Mutating a minibinder against an Amycolatopsis DUF2846 protein

The target is a DUF2846 domain-containing protein from Amycolatopsis, possibly one domain of it: MTDTSEVRPLEPRQLKWSARRKLRKARREGRTGLLAYAVIPSSNRNGYRYLRFVYVREGRRQLYAGSVDDRSVRWVDLPPGTHRLDFVVSGAGKEVALHREITLEPRQVLVSWCYTTYSVKPFDRHPRPNRWYIGVLDPPPREG

The starting minibinder is: MPNYKLPENGVPKFTLKSGKIATVYVISSDDKKPPKVYVELDAKTRRLTKEQANRFLAKRGVVQ

Modelled complex:
């Protein structure tokens, strides 16, 4: 079965609590960077044969990697400017990459998270793509 | 025994003498815990320590 990935618009209210916490911290510190995580369903419990992995890279630099055993949110500082990024779902002998050019202004945050789906059923007529939620968030308005 | 310096976070790939590619996933959740390591070969993935992953690669032979 073909493994595919799709991108959906990022809605900040859909971020999990730990991601919102790290986002708030980064904003308080005036940082520019990537906030990343993954949601990898535990339905693949049959040993290691069907494990999926999610990662984000810039050239040869791995910015984020996640597995079923490590779902924590990661922050990575990135300079303002244009970044050519790969958004990858890998594992079980398959790999699917999305390639995006993303420009960050100072104090903008690129948020990226992936919900990976995986079917092991023969003849699955409706394979579900891996879903990425990717967006650039502006800093909050100045207080005051 | 060769020491393949695995990164603290990343997905290095190694071409083996057989011609197959071993994919190593090194996953870190925070600075205080050792990273989790997985080695995939022939679509089969297993969780290993860094030392076990090194032995896995060395036993099969990495092509520079």
């Amino acid at each position: 079965m073909t493994d595919t990935s799709e991108v959906r618009p990022l809605e900040p209210r859909q971020l999990k609590w730990s991601a919102r916490r790290k986002l708030r911290k980064a904003r308080r510190e005036g940082r520019t960077g990537l906030l990343a995580y993954a949601v990898i369903p535990s339905s693949n419990r049959n040993g290691y044969r069907y494990l999926r992995f999610v990662y984000v890279r810039e050239g040869r630099r791995q910015l984020y990697a996640g597995s079923v055993d490590d779902r924590s949110v990661r922050w990575v500082d990135l300079p303002p400017g244009t970044h050519r990024l790969d958004f990858v779902v890998s594992g079980a002998g398959k790999e699917v990459a999305l390639h995006r050019e993303i420009t960050l202004e100072p104090r903008q945050v690129l948020v990226s998270w992936c919900y990976t789906t995986y079917s092991v059923k023969p003849f699955d007529r409706h394979p579900r793509p891996n879903r990425w939620y990717i967006g650039v968030l502006d800093p909050p308005p100045r207080e005051g | 025994m060769p020491n393949y310096k695995l990164p603290e976070n990343g997905v290095p790939k190694f071409t083996l003498k057989s011609g197959k590619i071993a994919t190593v996933y090194v996953i870190s959740s925070d600075d205080k815990k050792p990273p989790k390591v997985y080695v995939e070969l022939d679509a089969k993935t297993r969780r290993l320590t860094k030392e076990q992953a090194n032995r896995f690669l060395a036993k099969r032979g990495v092509v520079q």

All structures and binding outcomes here are computed predictions, not measurements.

Problem: Binder T45, in strand 4, rests against target L51 and F53. Is T45→S likely to make the binder stickier?

Solution: Yes, it is predicted to be stickier and becomes the template, the best design so far, on which trials build. Serine keeps both contacts and gains a backbone hydrogen bond with target R49, perhaps because a smaller side chain lets the strand settle. Elsewhere, binder N9 and K44 gain contacts, while K13 loses a salt bridge.

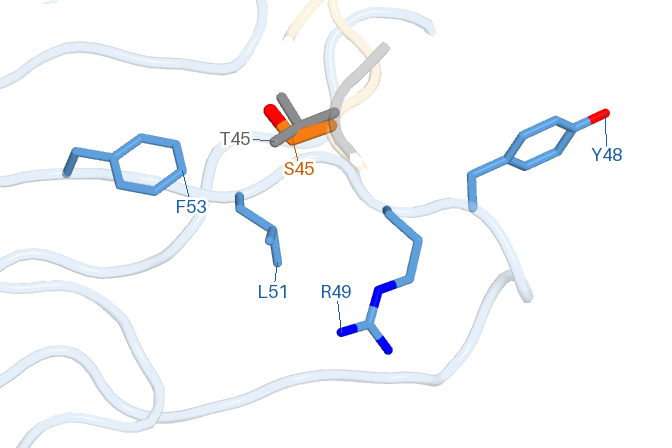
T45→S beside target Y48, R49, L51 and F53, with the old side chain gray, the new one orange and target residues blue. The close-ups each come from a single predicted structure, whose polar contacts are dashed; the text goes by what most predictions agree on, which may be fewer bonds.

Problem: Binder S45 touches target R49, L51 and F53. A colleague wonders whether S45→Q weakens or strengthens binding. What is your opinion?

Solution: Predicted binding is much weaker. Glutamine reaches target Y50 and hydrogen-bonds to the L51 backbone, but loses the R49 bond. Its length may push the strand out of place.

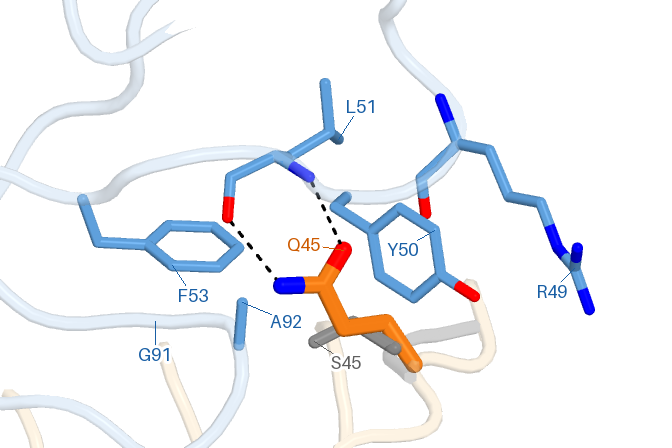
S45→Q with target R49, Y50, L51 and F53.

Problem: Binder R47, in strand 4, forms a salt bridge with target D69. Is R47→G predicted to bind more strongly?

Solution: No, it appears to bind more weakly. Glycine makes no lasting contact, so the missing charge pair is a likely cause.

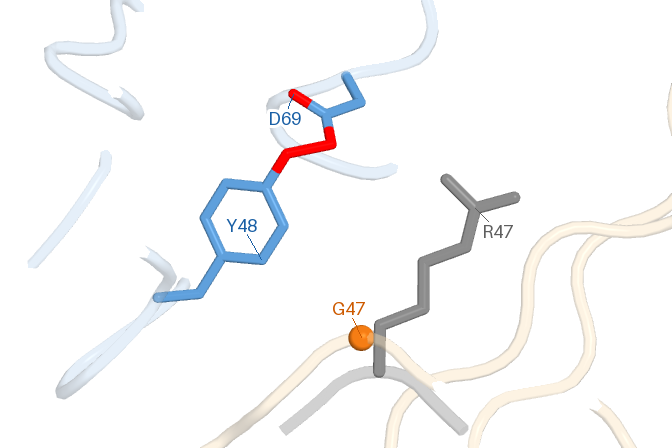
R47→G near target Y48 and D69.

Problem: Binder E40, in strand 3, touches target G91 and hydrogen-bonds to the backbone of A92 and G93. Is E40→T likely to make the binder stickier?

Solution: No, it is predicted to be far less sticky. No reliable bound arrangement emerges, but threonine is probably too short to reach that loop.

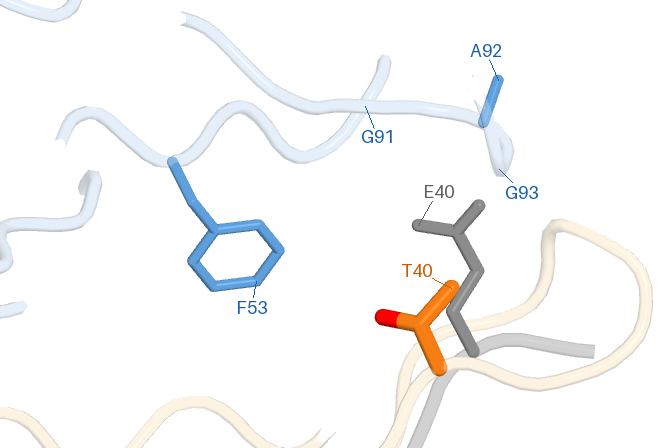
E40→T with target G91, A92 and G93.

Problem: R47→I replaces the binder arginine paired with target D69. How would you tell my colleague it compares with the template?

Solution: It is expected to bind far more poorly, and its placement is uncertain. Losing the salt bridge probably hurts, but does not explain why isoleucine fares worse than glycine.

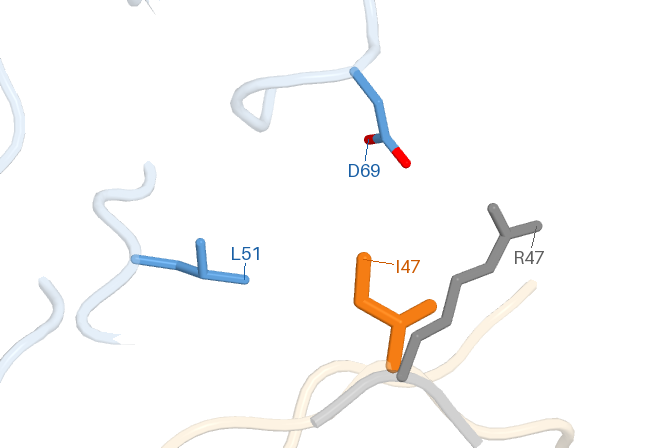
R47→I, overlaid on the earlier design's pose, near target L51 and D69.

Problem: Binder loop residue N9 hydrogen-bonds to target Q62, and binder K13, in strand 1, grazes target E95. Is N9→M + K13→R predicted to bind more strongly?

Solution: Yes, predicted binding improves, and both mutations enter the template. Methionine lies across target Q62, L63, Y64, A65 and R74, while arginine forms a salt bridge with E95. Binder D30 also pairs with target K22. Broader packing and charge pairing could both contribute.

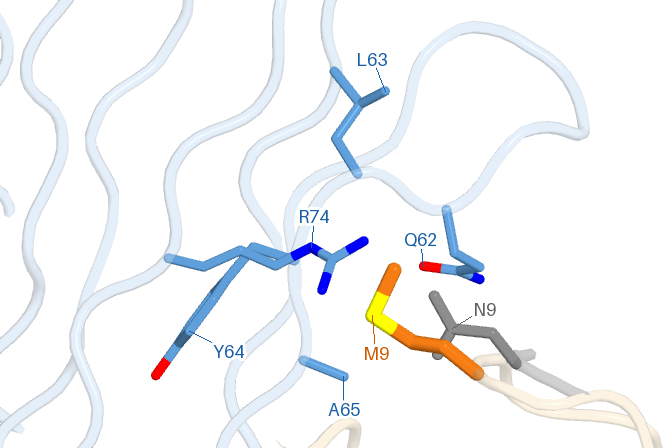
N9→M with target Q62, L63, Y64, A65 and R74.

Problem: In the binder's loops, G10 brushes target Q62, while D30 pairs with target K22, touches S72 and hydrogen-bonds to the V73 backbone. Is G10→A + D30→P likely to make the binder stickier?

Solution: No, it is modelled as far less sticky. Alanine finds no stable partner, proline touches only target R74, and binder M9 loses much of its packing. Either mutation could distort a loop by restricting its backbone.

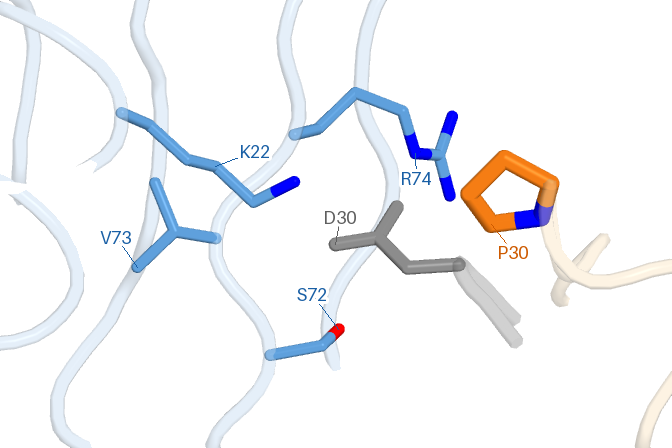
D30→P with target K22, S72, V73 and R74.

Problem: Binder E40 holds the target's G91–G93 loop. My colleague asks how E40→S affects binding. What do you expect?

Solution: Computed binding falls sharply. Serine keeps no persistent contact, and binder Y25, A43 and K44 lose contacts too. Like threonine, it probably lacks the reach to accept the loop's hydrogen bonds.

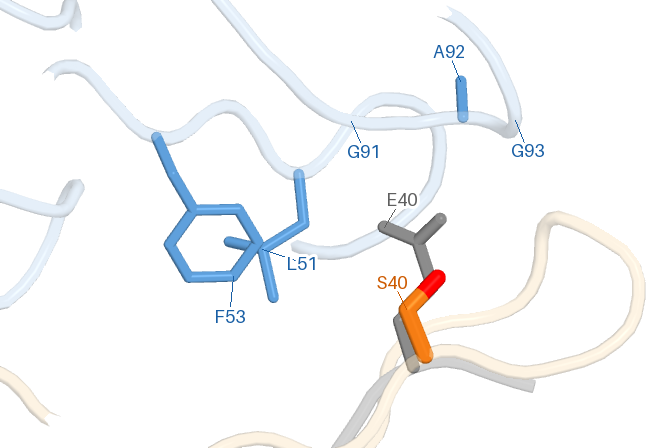
E40→S with target G91, A92 and G93.

Problem: Binder K44, in strand 4, leans on target Y50. Is K44→M predicted to bind more strongly?

Solution: No, it appears comparable, and the template keeps lysine. Methionine touches target R49 as well as Y50, suggesting that either long side chain serves, charged or not.

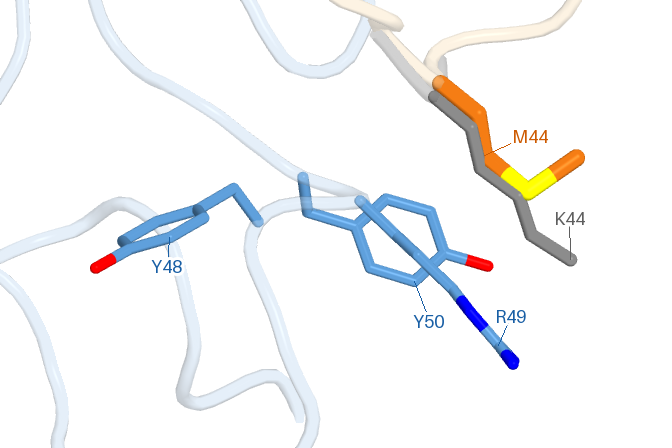
K44→M beside target Y48, R49 and Y50.

Problem: Binder loop residue V11 sits against target Y55. Is V11→Y likely to make the binder stickier?

Solution: Yes, it is predicted to be stickier and is carried forward. Tyrosine keeps that contact and hydrogen-bonds to target R57. The backbones of binder G10 and V26 now bond to target Y55, although binder D30 loses its salt bridge. A ring tipped with a hydroxyl seems to suit this partly aromatic, partly polar patch.

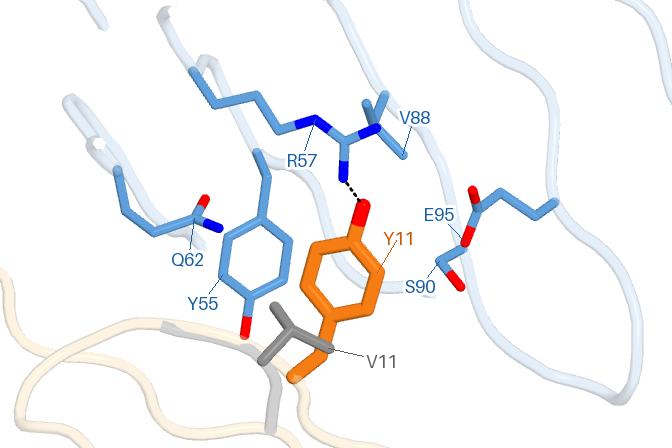
V11→Y with target Y55, R57 and their neighbors.

Problem: Binder Y25, in strand 2, contacts target F53 and Y55 and hydrogen-bonds to S90 and the G91 backbone. Binder loop residue D31 has no regular partner. Should my colleague expect weaker or stronger binding from Y25→R + D31→N?

Solution: The prediction is weaker binding. Arginine retains target F53 and S90 and bonds to Y55, but loses G91, and the binder's backbone bonds to Y55 disappear. Binder N31 stays unengaged. Losing the ring is the likelier cause, though this trial cannot separate the mutations.

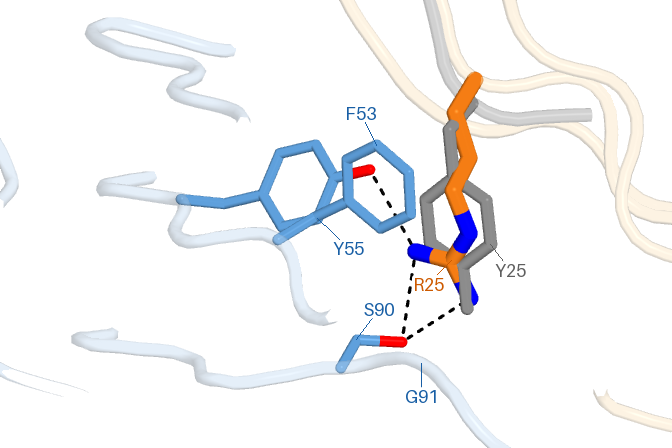
Y25→R with target F53, Y55, S90 and G91.

Problem: Binder E40 lies against target G91 and A92, bonding to the A92 and G93 backbone. Is E40→R predicted to bind more strongly?

Solution: No, it appears far weaker. Arginine touches only target A92 and makes neither hydrogen bond. Length alone seems insufficient: the loop probably needs an acceptor, and arginine's side chain is a donor.

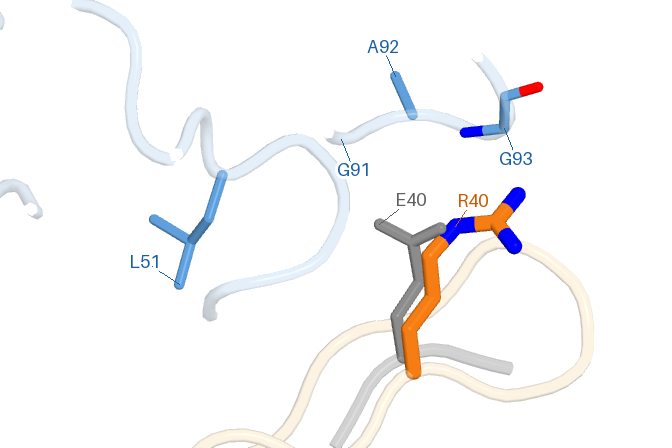
E40→R with target L51, G91, A92 and G93.

Problem: Binder loop residues K5 and D30 make no lasting target contact in the template. Is K5→N + D30→E likely to make the binder stickier?

Solution: Yes, it is computed to be stickier, and both mutations are kept. Binder N5 remains unengaged, while E30 forms salt bridges with target K22 and R74. Glutamate's extra reach plausibly explains the gain, though neither mutation is tested alone.

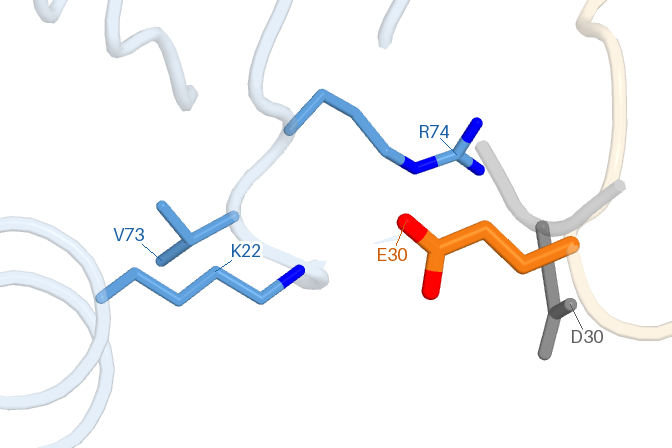
D30→E with target K22, V73 and R74.

Problem: Binder Y38, in strand 3, nestles against target L51 and F53 and hydrogen-bonds to S67 and D69. A colleague would value your opinion: how does Y38→D compare with the template?

Solution: Predicted binding is far poorer, with no dependable model of the complex. Aspartate removes the ring and would bring negative charge near target D69, both probably costly.

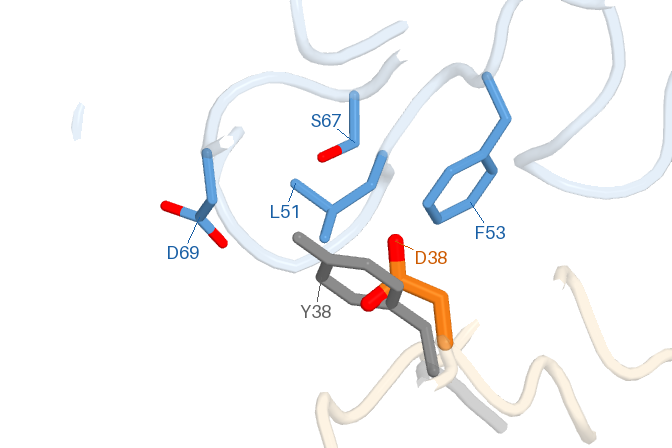
Y38→D, overlaid on the earlier design's pose, with target L51, F53, S67 and D69.

Problem: Binder M9 covers target Q62, Y64 and A65, while binder S45 touches target L51 and shares a backbone bond with R49. Is M9→N + S45→T predicted to bind more strongly?

Solution: No, it appears much weaker. Asparagine touches only target Q62, whereas threonine keeps serine's contacts and adds F53. This points to lost methionine packing, but threonine also trails serine in the first trial and may share the blame.

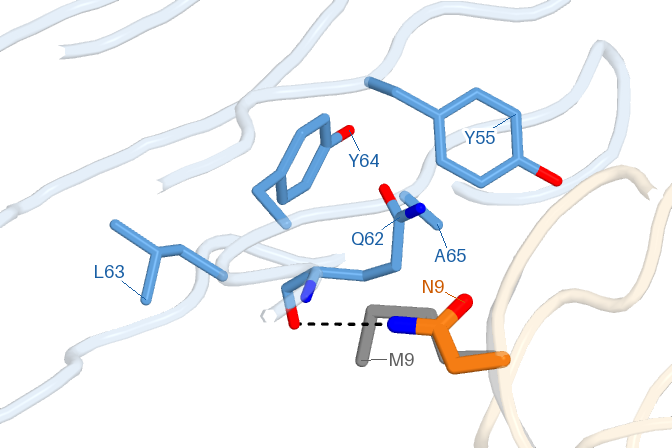
M9→N with target Q62, Y64 and A65.

Problem: Binder Y25 spans target F53, Y55, S90 and G91. Is Y25→N likely to make the binder stickier?

Solution: No, it is predicted to be less sticky. Asparagine touches target F53 and bonds to Y55 but loses S90 and G91. As with arginine, the binder's backbone bonds to target Y55 vanish, suggesting that the binder's ring helps position that residue.

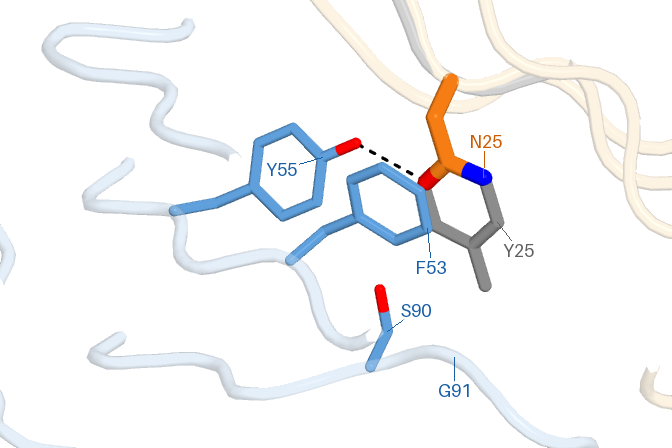
Y25→N with target F53, Y55, S90 and G91.

The best design carries K5→N + N9→M + V11→Y + K13→R + D30→E + T45→S. It is predicted to bind far better than the start, with a confidently modelled interface: MPNYNLPEMGYPRFTLKSGKIATVYVISSEDKKPPKVYVELDAKSRRLTKEQANRFLAKRGVVQ

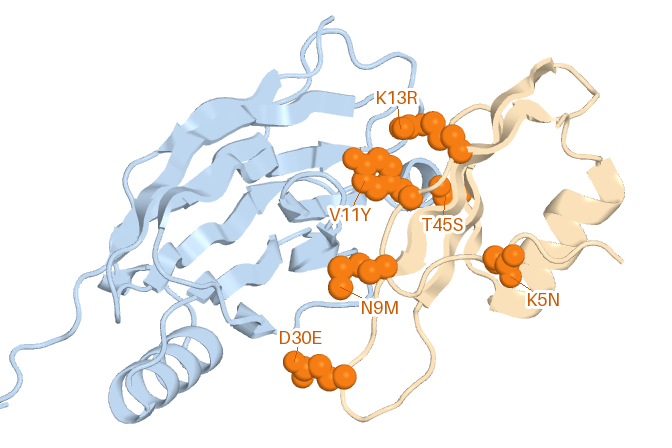
The final complex, with the target pale blue, the binder pale orange and side chains that differ from the start as orange spheres.

The predictions favor tyrosines at binder positions 25 and 38, with rings against target F53 and hydroxyls available for hydrogen bonds, and glutamate at 40 to hold the target's G91–G93 loop. Around this core they favor tyrosine at 11 for target Y55 and R57, a small serine at 45, and arginine at 47 for target D69. Binder M9 for packing, and R13 and E30 for salt bridges, have support only from paired mutations. Binder position 44 accepts lysine or methionine.

The predictions argue against replacing either core tyrosine with a nonaromatic polar residue, shortening E40 or reversing its charge, enlarging S45, removing the charge of R47, or combining alanine at 10 with proline at 30.